# Mutations in a nanobody against a Muribaculaceae Arm DNA-binding domain-containing protein

The surface covered by the nanobody (VHH) consisted of one face of a helix and the strands beside it, on an Arm DNA-binding domain-containing protein from Muribaculaceae. All structures and outcomes here came from computational prediction, and none was measured in an assay.

Target sequence: MSKSTLKIRFFLRRNHVYADGTCCIMTRITINGENTNFSSKLNVNPKLWDTKQGKVSGKSKVATELNGLMSDMESSIRQMYFDSTTVRDSRYSLKK

Starting nanobody: QVKLEESGGGSVQAGGSLRLSCAASGHISSIPVMGWFRQVPGKEREGVARILTTTGYTWYADSVRDRFTISQDNAKNTVYLQMNSLKLEDTAIYYCTLNEKYYGPDSLKNAVWGQGTQVTVSS

Backbone model:
């Protein structure tokens, strides 16, 4: 039986540091166990990255803005996928 | 406010190709998802292809995967849908859409929609 699972994680590409000391934040999408990685086009000082949680640590303006952008990106990806996999399934809140 | 200008529709024989364009103008304030939905009269709109424009991540409906390619030119705020190997069932009105962010299950009603472009595939 095919079961749709969608997992979205963020991690740093630590093997390349830009001239300003930042690293690229990567997006990993896992669909039914298969991974796709791509650049989020966001950069962060690696000293601010919480690897365990996959987000920027602290409550600074930078952390709040980057975590907000990552949250918005995750929501957009889920919407792209949701429209594809649930158009005919009314159990996912489409009351039409 | 954001406006969408669509072009490129028309008629083609089965097996042929068409390319749709959608140019966005105005202020875009977040991480937009752009893409295409289509509608056969009397039926619900269905997603065709979508792109997360800040990253280039793409999604395709299974019915068009490997035949259609969505791409972008960020310098012009324009997305393109290259439609190859067209089939009779691809006949529909194609709507460009732009969403600035997810607003929950009704987010498409808050999307910007283009005017629609007719695509007709004949045998």
């Amino acid at each position: 039986m095919s079961k749709s699972t969608l997992k979205i994680r963020f991690f740093l590409r630590r093997n390349h540091v830009y001239a300003d000391g930042t690293c690229c934040i990567m997006t990993r999408i896992t669909i039914n166990g298969e991974n796709t990685n791509f650049s989020s086009k966001l950069n962060v000082n690696p000293k601010l990255w919480d690897t365990k949680q996959g987000k920027v640590s602290g409550k600074s303006k930078v952390a709040t803005e980057l975590n907000g952008l990552m949250s918005d990106m995750e929501s957009s990806i889920r919407q792209m996928y949701f429209d594809s996999t649930t158009v005919r399934d009314s159990r996912y809140s489409l009351k039409k | 406010q954001v406006k969408l200008e669509e072009s490129g529709g028309g008629s083609v024989q089965a097996g042929g190709s068409l390319r749709l364009s959608c140019a966005a103008s105005g202020h875009i304030s977040s991480i937009p998802v752009m893409g295409w939905f289509r509608q056969v009269p009397g039926k619900e709109r269905e997603g065709v292809a979508r792109i997360l424009t800040t990253t280039g991540y793409t999604w395709y409906a299974d019915s068009v995967r490997d035949r259609f390619t969505i791409s972008q030119d960020n310098a012009k705020n324009t997305v393109y849908l290259q439609m190859n190997s067209l089939k009779l069932e691809d006949t529909a009105i194609y709507y460009c859409t732009l969403n600035e962010k997810y607003y929950g299950p009704d987010s498409l009603k808050n999307a910007v929609w283009g005017q629609g472009t007719q695509v007709t595939v004949s045998s």

Numbering runs sequentially along each chain, without an antibody numbering scheme. The target's helix presented M73, I77 and M80 among polar residues such as S76, Q79 and D83, and its strands added I29 and F38. The binder's CDR1 lay on the helix, CDR2 spanned helix and strands, and CDR3 met the target's S75, Q79 and D83. Each candidate was made from and compared with the working design, the best so far, which was initially the starting nanobody. All mutations were in the binder.

## Candidate 1: V33H, R50L, T55M, Y57I

V33H, R50L, T55M and Y57I were a probable impairment to binding. Originally, V33 in CDR1 and R50 in CDR2 rested on the target's M80, while T55 and Y57 in CDR2 shared its F38. The candidate had no reliable placement, so new contacts could not be assigned. Putting polar histidine against methionine, or removing the ring at 57, may have contributed.

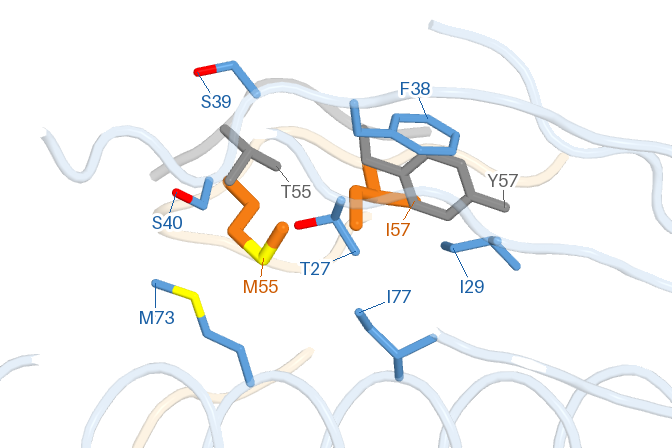
Y57I and T55M near the target's I29, F38, M73 and I77, with old side chains gray, new ones orange and target residues blue. Only one of the repeated predictions is pictured each time, with dashes for its possible hydrogen bonds; a bond that most other predictions lack is treated as absent in the text.

## Candidate 2: L52S, T55S, Y57M, W59L

In silico, L52S, T55S, Y57M and W59L sharply lowered affinity. In CDR2, L52 had covered the target's I77, and W59 its Y81 and S84. Every replacement was smaller and two rings disappeared, plausibly leaving too little nonpolar surface to bury. The complex could not be modelled with confidence.

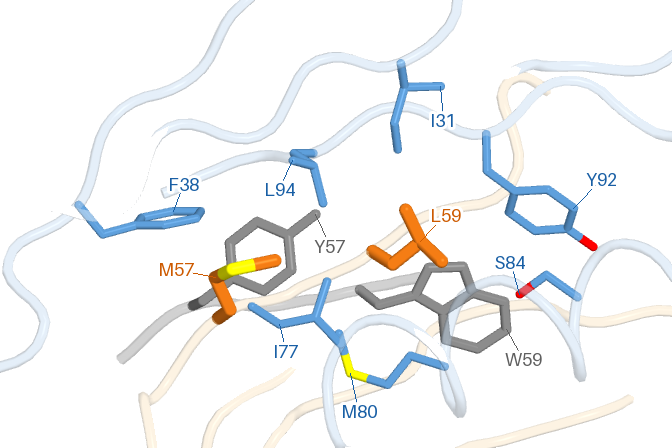
Y57M and W59L near the target's F38, I77, M80 and S84.

## Candidate 3: V33K, L52S, T55V

Incorporating V33K, L52S and T55V was predicted to reduce affinity. The binder adopted another orientation, in which K33 hydrogen-bonded to the target's S75, S52 hydrogen-bonded to its S76, and V55 lay against that same serine. These positions had given up the target's F38, M73, I77 and M80, suggesting that exposed hydrogen bonds were a poor substitute for hydrophobic packing.

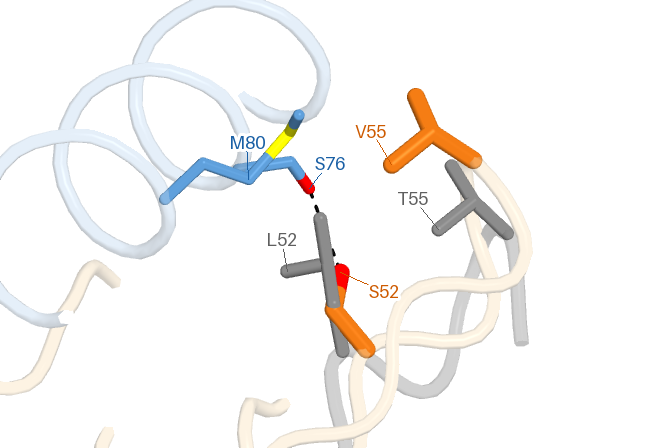
T55V and L52S near the target's S76 and M80, with the old binder superposed on the new pose.

## Candidate 4: Y57F, G104A, A111T

The modelled consequence of Y57F, G104A and A111T was a large loss of binding, with no dependable pose. Y57F retained the ring that had met the target's I29, F38, I77 and M80, and neither CDR3 position had made steady contact, so contacts did not explain the result. Losing glycine may have restricted the loop's shape.

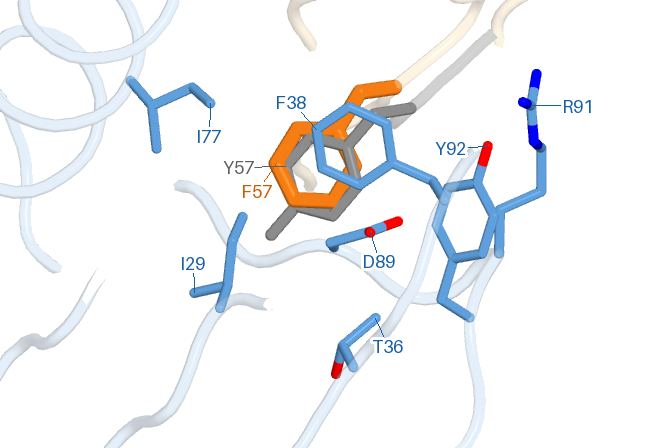
Y57F near the target's I29, F38 and I77.

## Candidate 5: R50D, Y102N, S107G

Against the working design, R50D, Y102N and S107G were computed to be negative for binding. R50 had leaned on the target's M80; in CDR3, Y102 had covered its S75 and Q79, and S107 had hydrogen-bonded to Q79. The new placement was uncertain. Losing the ring and the serine hydroxyl, or bringing an acid near the target's D83, could each have been costly.

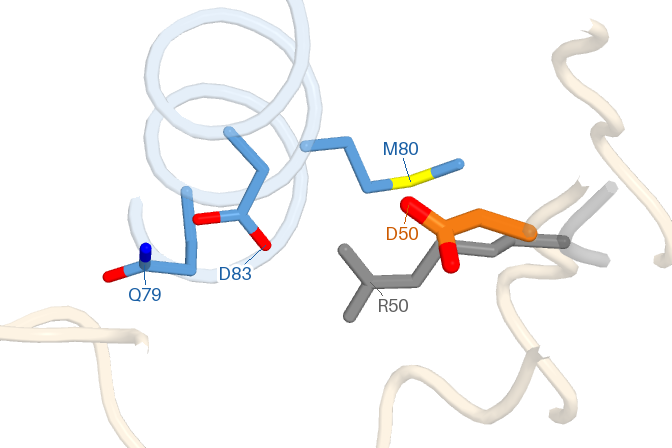
R50D near the target's Q79, M80 and D83.

## Candidate 6: Y57F, E100P, D106S

The predicted effect of Y57F, E100P and D106S was weaker binding. No convincing complex emerged. The ring at 57 remained, and the CDR3 acids E100 and D106 had lacked persistent target contacts, leaving the cause unclear.

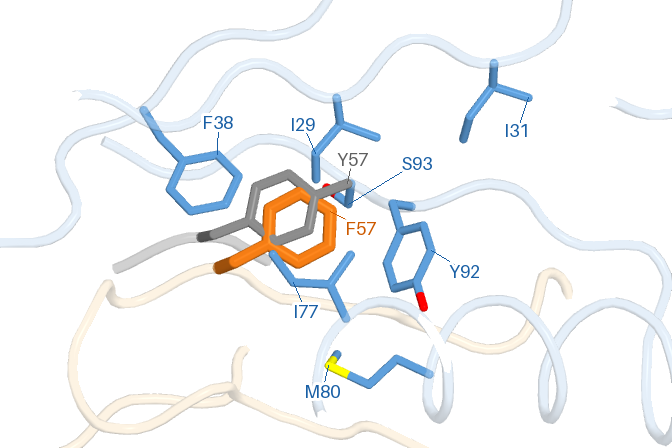
Y57F near the target's I29, F38, I77 and M80.

## Candidate 7: W59H, Y102Q, L108H

W59H, Y102Q and L108H were probably neutral for binding. H59 kept the target's Y81 and exchanged S84 for M80, while Q102 only grazed the residues tyrosine had covered. In CDR3, H108 moved from the target's D83 to L94, and the binder's framework F37 took up D83. Gains and losses apparently balanced, and the working design was retained.

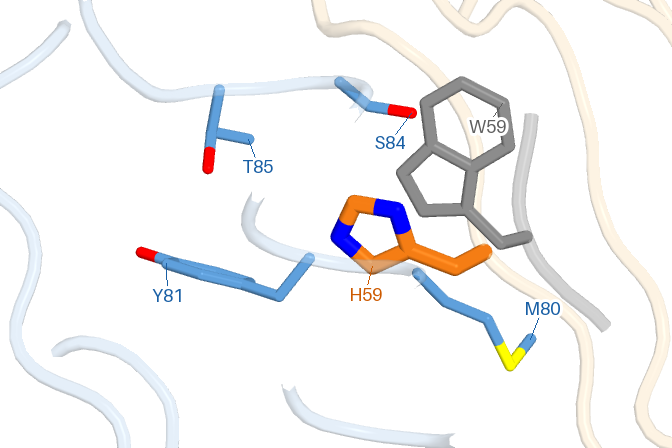
W59H near the target's M80, Y81 and S84.

## Candidate 8: Y57R, G104Y, L108I

In silico, Y57R, G104Y and L108I greatly lowered affinity. Arginine put a charge where tyrosine had met a hydrophobic patch, a bulky ring replaced the CDR3 glycine, and position 108, previously against the target's D83, changed shape. The first two seemed the likelier liabilities, although no trustworthy pose was available to check this.

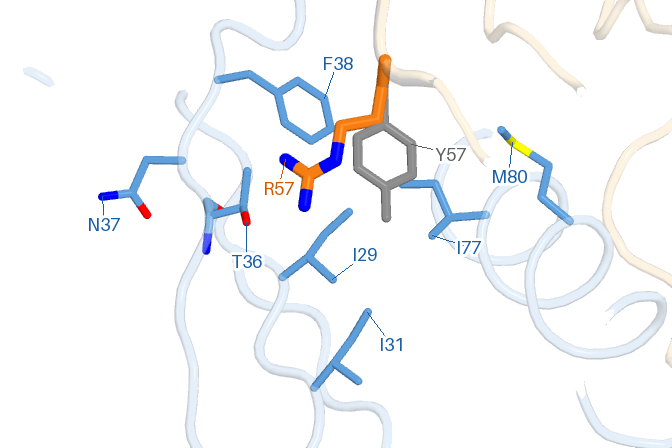
Y57R near the target's I29, F38, I77 and M80, with the variant superposed on the earlier pose.

## Candidate 9: V33P, T55P, S107T

Introducing V33P, T55P and S107T was expected to reduce affinity severely. V33 had contacted the target's S76 and M80, T55 its F38, S40 and M73, and S107 its Q79. The binder's position was now unresolved. Proline removes a backbone NH and restricts torsion, so it may have distorted either of the first two sites.

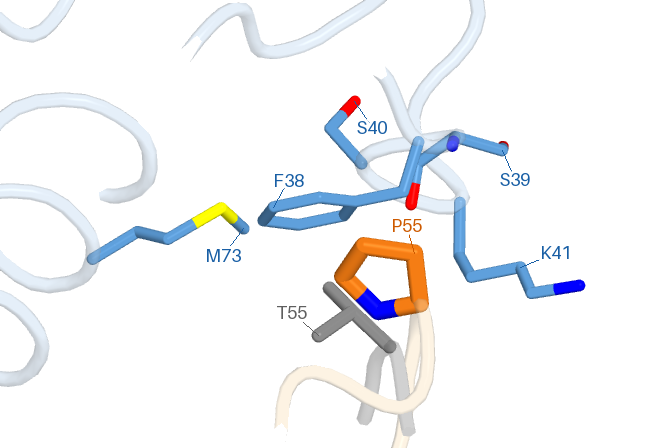
T55P near the target's F38, S40 and M73, with the variant overlaid on the earlier pose.

## Candidate 10: R50A, Y57L, Y102M

For R50A, Y57L and Y102M, the computed consequence was a large loss of binding. The mutations truncated a side chain on the target's M80 and removed rings from both its hydrophobic patch and its Q79 region. No credible pose remained. Leucine and methionine are nonpolar, but perhaps could not reproduce the broad, flat aromatic faces.

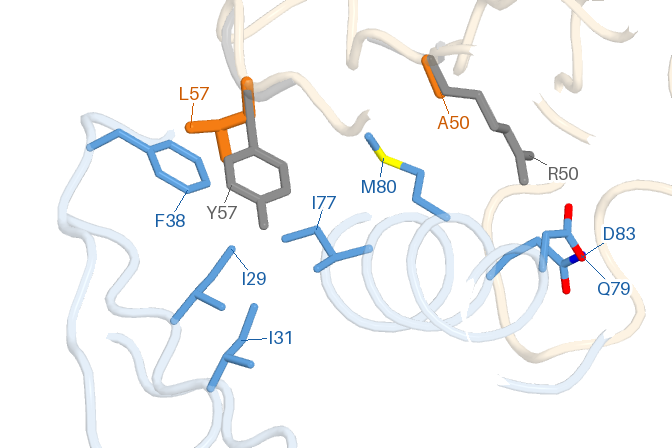
Y57L and R50A near the target's F38, I77 and M80, with the variant superposed on the earlier pose.

## Candidate 11: R50I, L52G, T58M

Relative to the working design, R50I, L52G and T58M were strongly negative for predicted binding. Within CDR2, R50 had contacted the target's M80, L52 had covered its I77, and T58 had only brushed M80. The candidate could not be placed reliably. Glycine may have left a gap over I77, consistent with the earlier losses that included L52S.

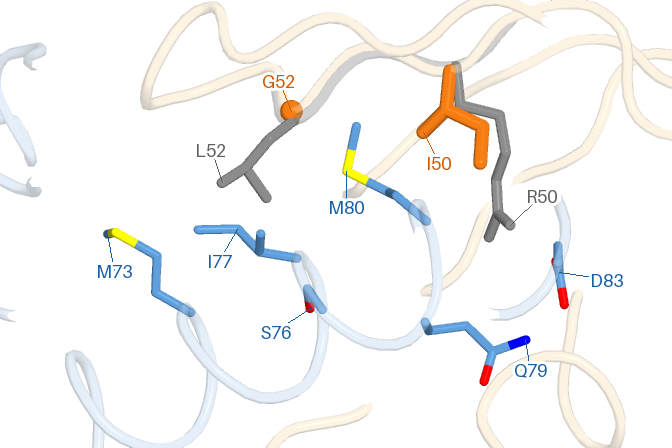
R50I and L52G near the target's I77 and M80, with the variant overlaid on the earlier pose.

## Candidate 12: S30R, T54P, Y57F, A111T

The predicted effect of S30R, T54P, Y57F and A111T was much stronger binding, and this became the working design. In CDR1, R30 reached where serine had not, forming a salt bridge with the target's E65 and lying against L69. In CDR2, P54 turned a marginal contact with the target's K41 into packing and a backbone hydrogen bond. F57 kept tyrosine's partners, and T111 grazed the target's Y92. As the pose shifted, the binder's Y102 left S75, gained M80 and hydrogen-bonded to D83 and, through the backbone, S76.

Y57F and A111T had both appeared in losing candidates, so S30R and T54P were the likelier contributors, though neither was tested alone.

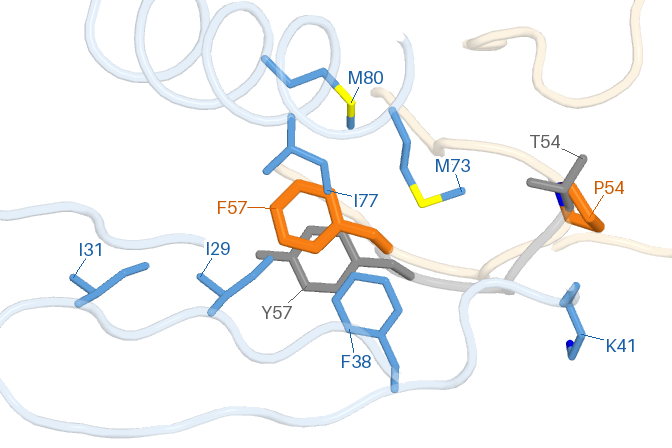
Y57F and T54P near the target's F38, K41, I77 and M80.

## Candidate 13: R30Q, R50S, I51T, L108V

R30Q, R50S, I51T and L108V probably impaired binding. In a changed orientation, neutral Q30 lost the salt bridge to the target's E65 and only skimmed its surroundings. V108 lost leucine's contact with the target's Q79, while CDR2 positions 50 and 51 remained marginal. Lost charge and reach were plausible causes.

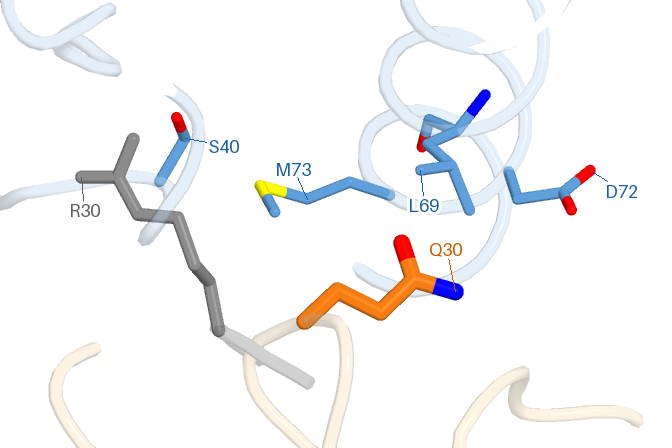
R30Q near the target's L69, D72 and M73, with the old binder superposed on the new pose.

## Candidate 14: T55I, E100P, L108R

In silico, T55I, E100P and L108R raised affinity, and all were carried forward. I55 kept threonine's contacts with the target's F38, S40 and M73 and added S39 and I77. P100 made no steady contact, and R108 left the target's Q79 to graze Y92. The pose shifted, adding packing between the binder's L52 and the target's S76, with which Y102 lost its backbone hydrogen bond.

Isoleucine keeps threonine's branching and adds nonpolar bulk, which may have suited this site. Methionine and valine had accompanied losses here, but among other mutations.

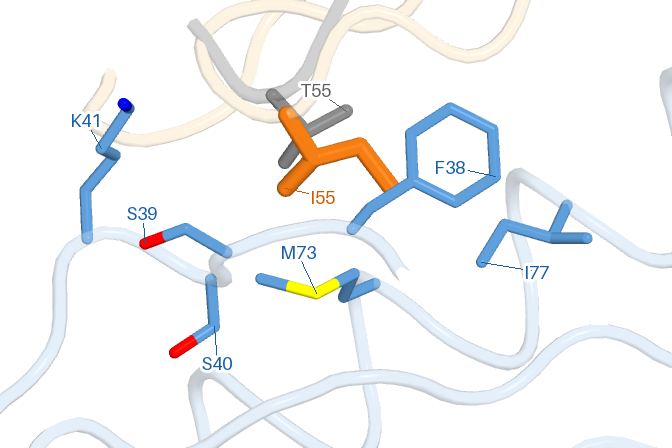
T55I near the target's F38, S40, M73 and I77.

## Candidate 15: P54I, T58P, K109S

Incorporating P54I, T58P and K109S was predicted to boost affinity, giving a new working design. I54 exchanged the target's K41 for L42 and M73, as the binder's I55 released M73. P58 settled against the target's F38, whereas threonine had merely brushed M80. S109 in CDR3, like lysine, made no steady contact, and the binder's S107 regained its hydrogen bond to the target's Q79. Wider hydrophobic coverage by CDR2 was a reasonable explanation.

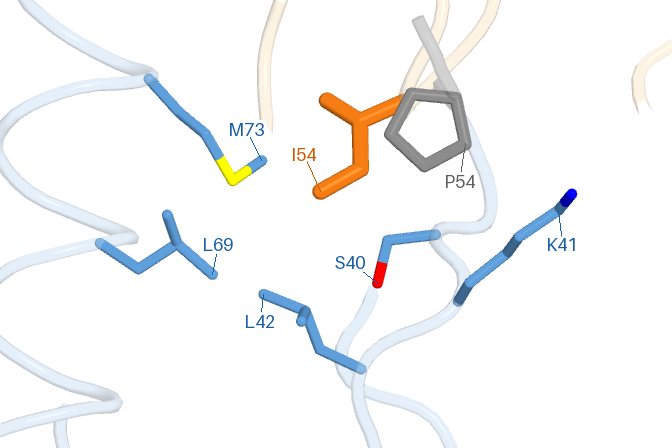
P54I near the target's K41, L42 and M73.

## Candidate 16: I31N, I55T, F57Y, R108L

The modelled consequence of I31N, I55T, F57Y and R108L was a steep loss of binding, with no confident placement. In the working design, I31 in CDR1 covered the target's D72 and M73, and I55 and F57 shared its F38 and I77. R108 by then formed salt bridges with the target's D83 and D89 and a hydrogen bond to Y92, despite the like-charged R91 nearby. Leucine could supply neither interaction, and the other mutations added polarity to largely hydrophobic contacts, so any could have contributed.

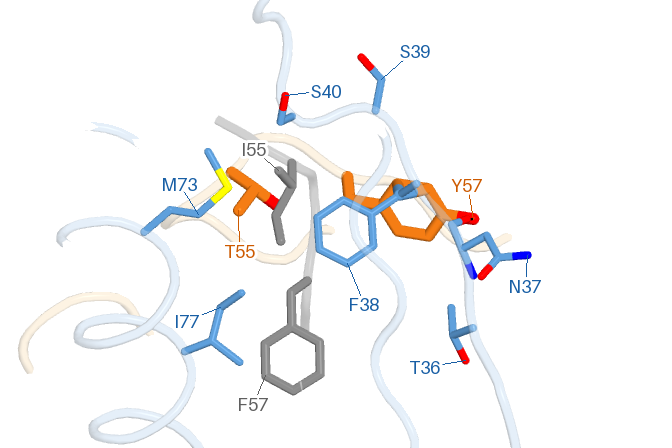
I55T and F57Y near the target's F38, S40, M73 and I77.

## Candidate 17: R30I, I31N, G56W

Compared with the working design, R30I, I31N and G56W were computed to be strongly negative for binding. In a shifted pose, I30 contacted the target's L42 instead of L69, while the binder's I54 lost L42. N31 barely reached the target's M73, and W56 in CDR2 lost even glycine's slight contact with F38. The binder's S107 also lost its hydrogen bond to Q79. Weaker CDR1 packing or a disturbed CDR2 turn may have been responsible.

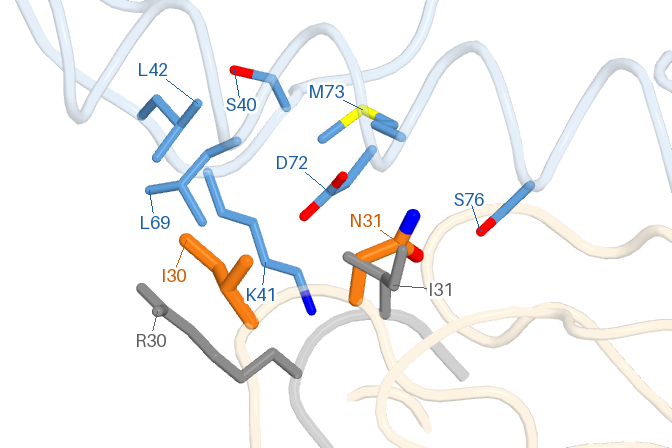
I31N and R30I near the target's L42, L69, D72 and M73.

## The overall best design

Candidate 15 was the best, with a confidently modelled interface and far stronger predicted binding than the start. It carried S30R, T54I, T55I, Y57F, T58P, E100P, L108R, K109S and A111T.

Final nanobody: QVKLEESGGGSVQAGGSLRLSCAASGHISRIPVMGWFRQVPGKEREGVARILTIIGFPWYADSVRDRFTISQDNAKNTVYLQMNSLKLEDTAIYYCTLNPKYYGPDSRSNTVWGQGTQVTVSS

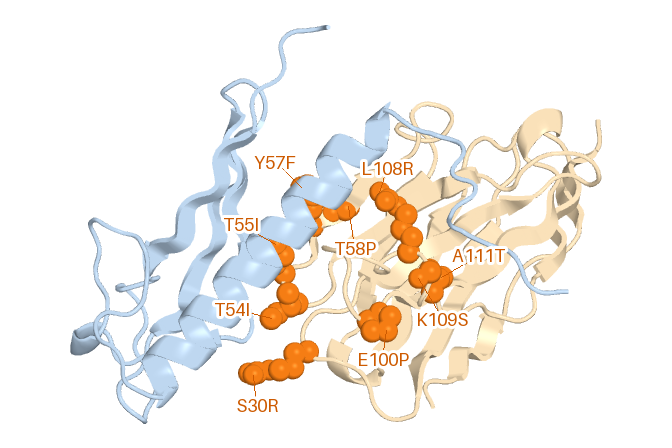
The whole final complex, with the target pale blue, the binder pale orange and side chains differing from the start as orange spheres.

## What the target wants from a binder

The predictions favored a hydrophobic CDR2 spanning helix and strands. The binder's L52, I54 and I55 supplied aliphatic bulk against the target's F38, L42, M73 and I77. An aromatic ring at 57 covered the target's I29, F38, I77 and M80, flanked by P58 and W59. In CDR1, nonpolar I31 and V33 met the target's M73 and M80, and the long R30 side chain reached L69.

At the polar edge, the models favored hydrogen bonding and complementary charge from CDR3: Y102 to the target's D83, Y103 to D72, S107 to Q79, and R108 to D83 and D89. The binder's framework F37 and W113 covered the target's Y92, and R45 its L94.

The predictions disfavored candidates that shrank L52, removed the ring at 57, made 31 or 33 polar, or replaced R50, G56 or G104. Because mutations always came in groups, these preferences remain inferences about individual positions.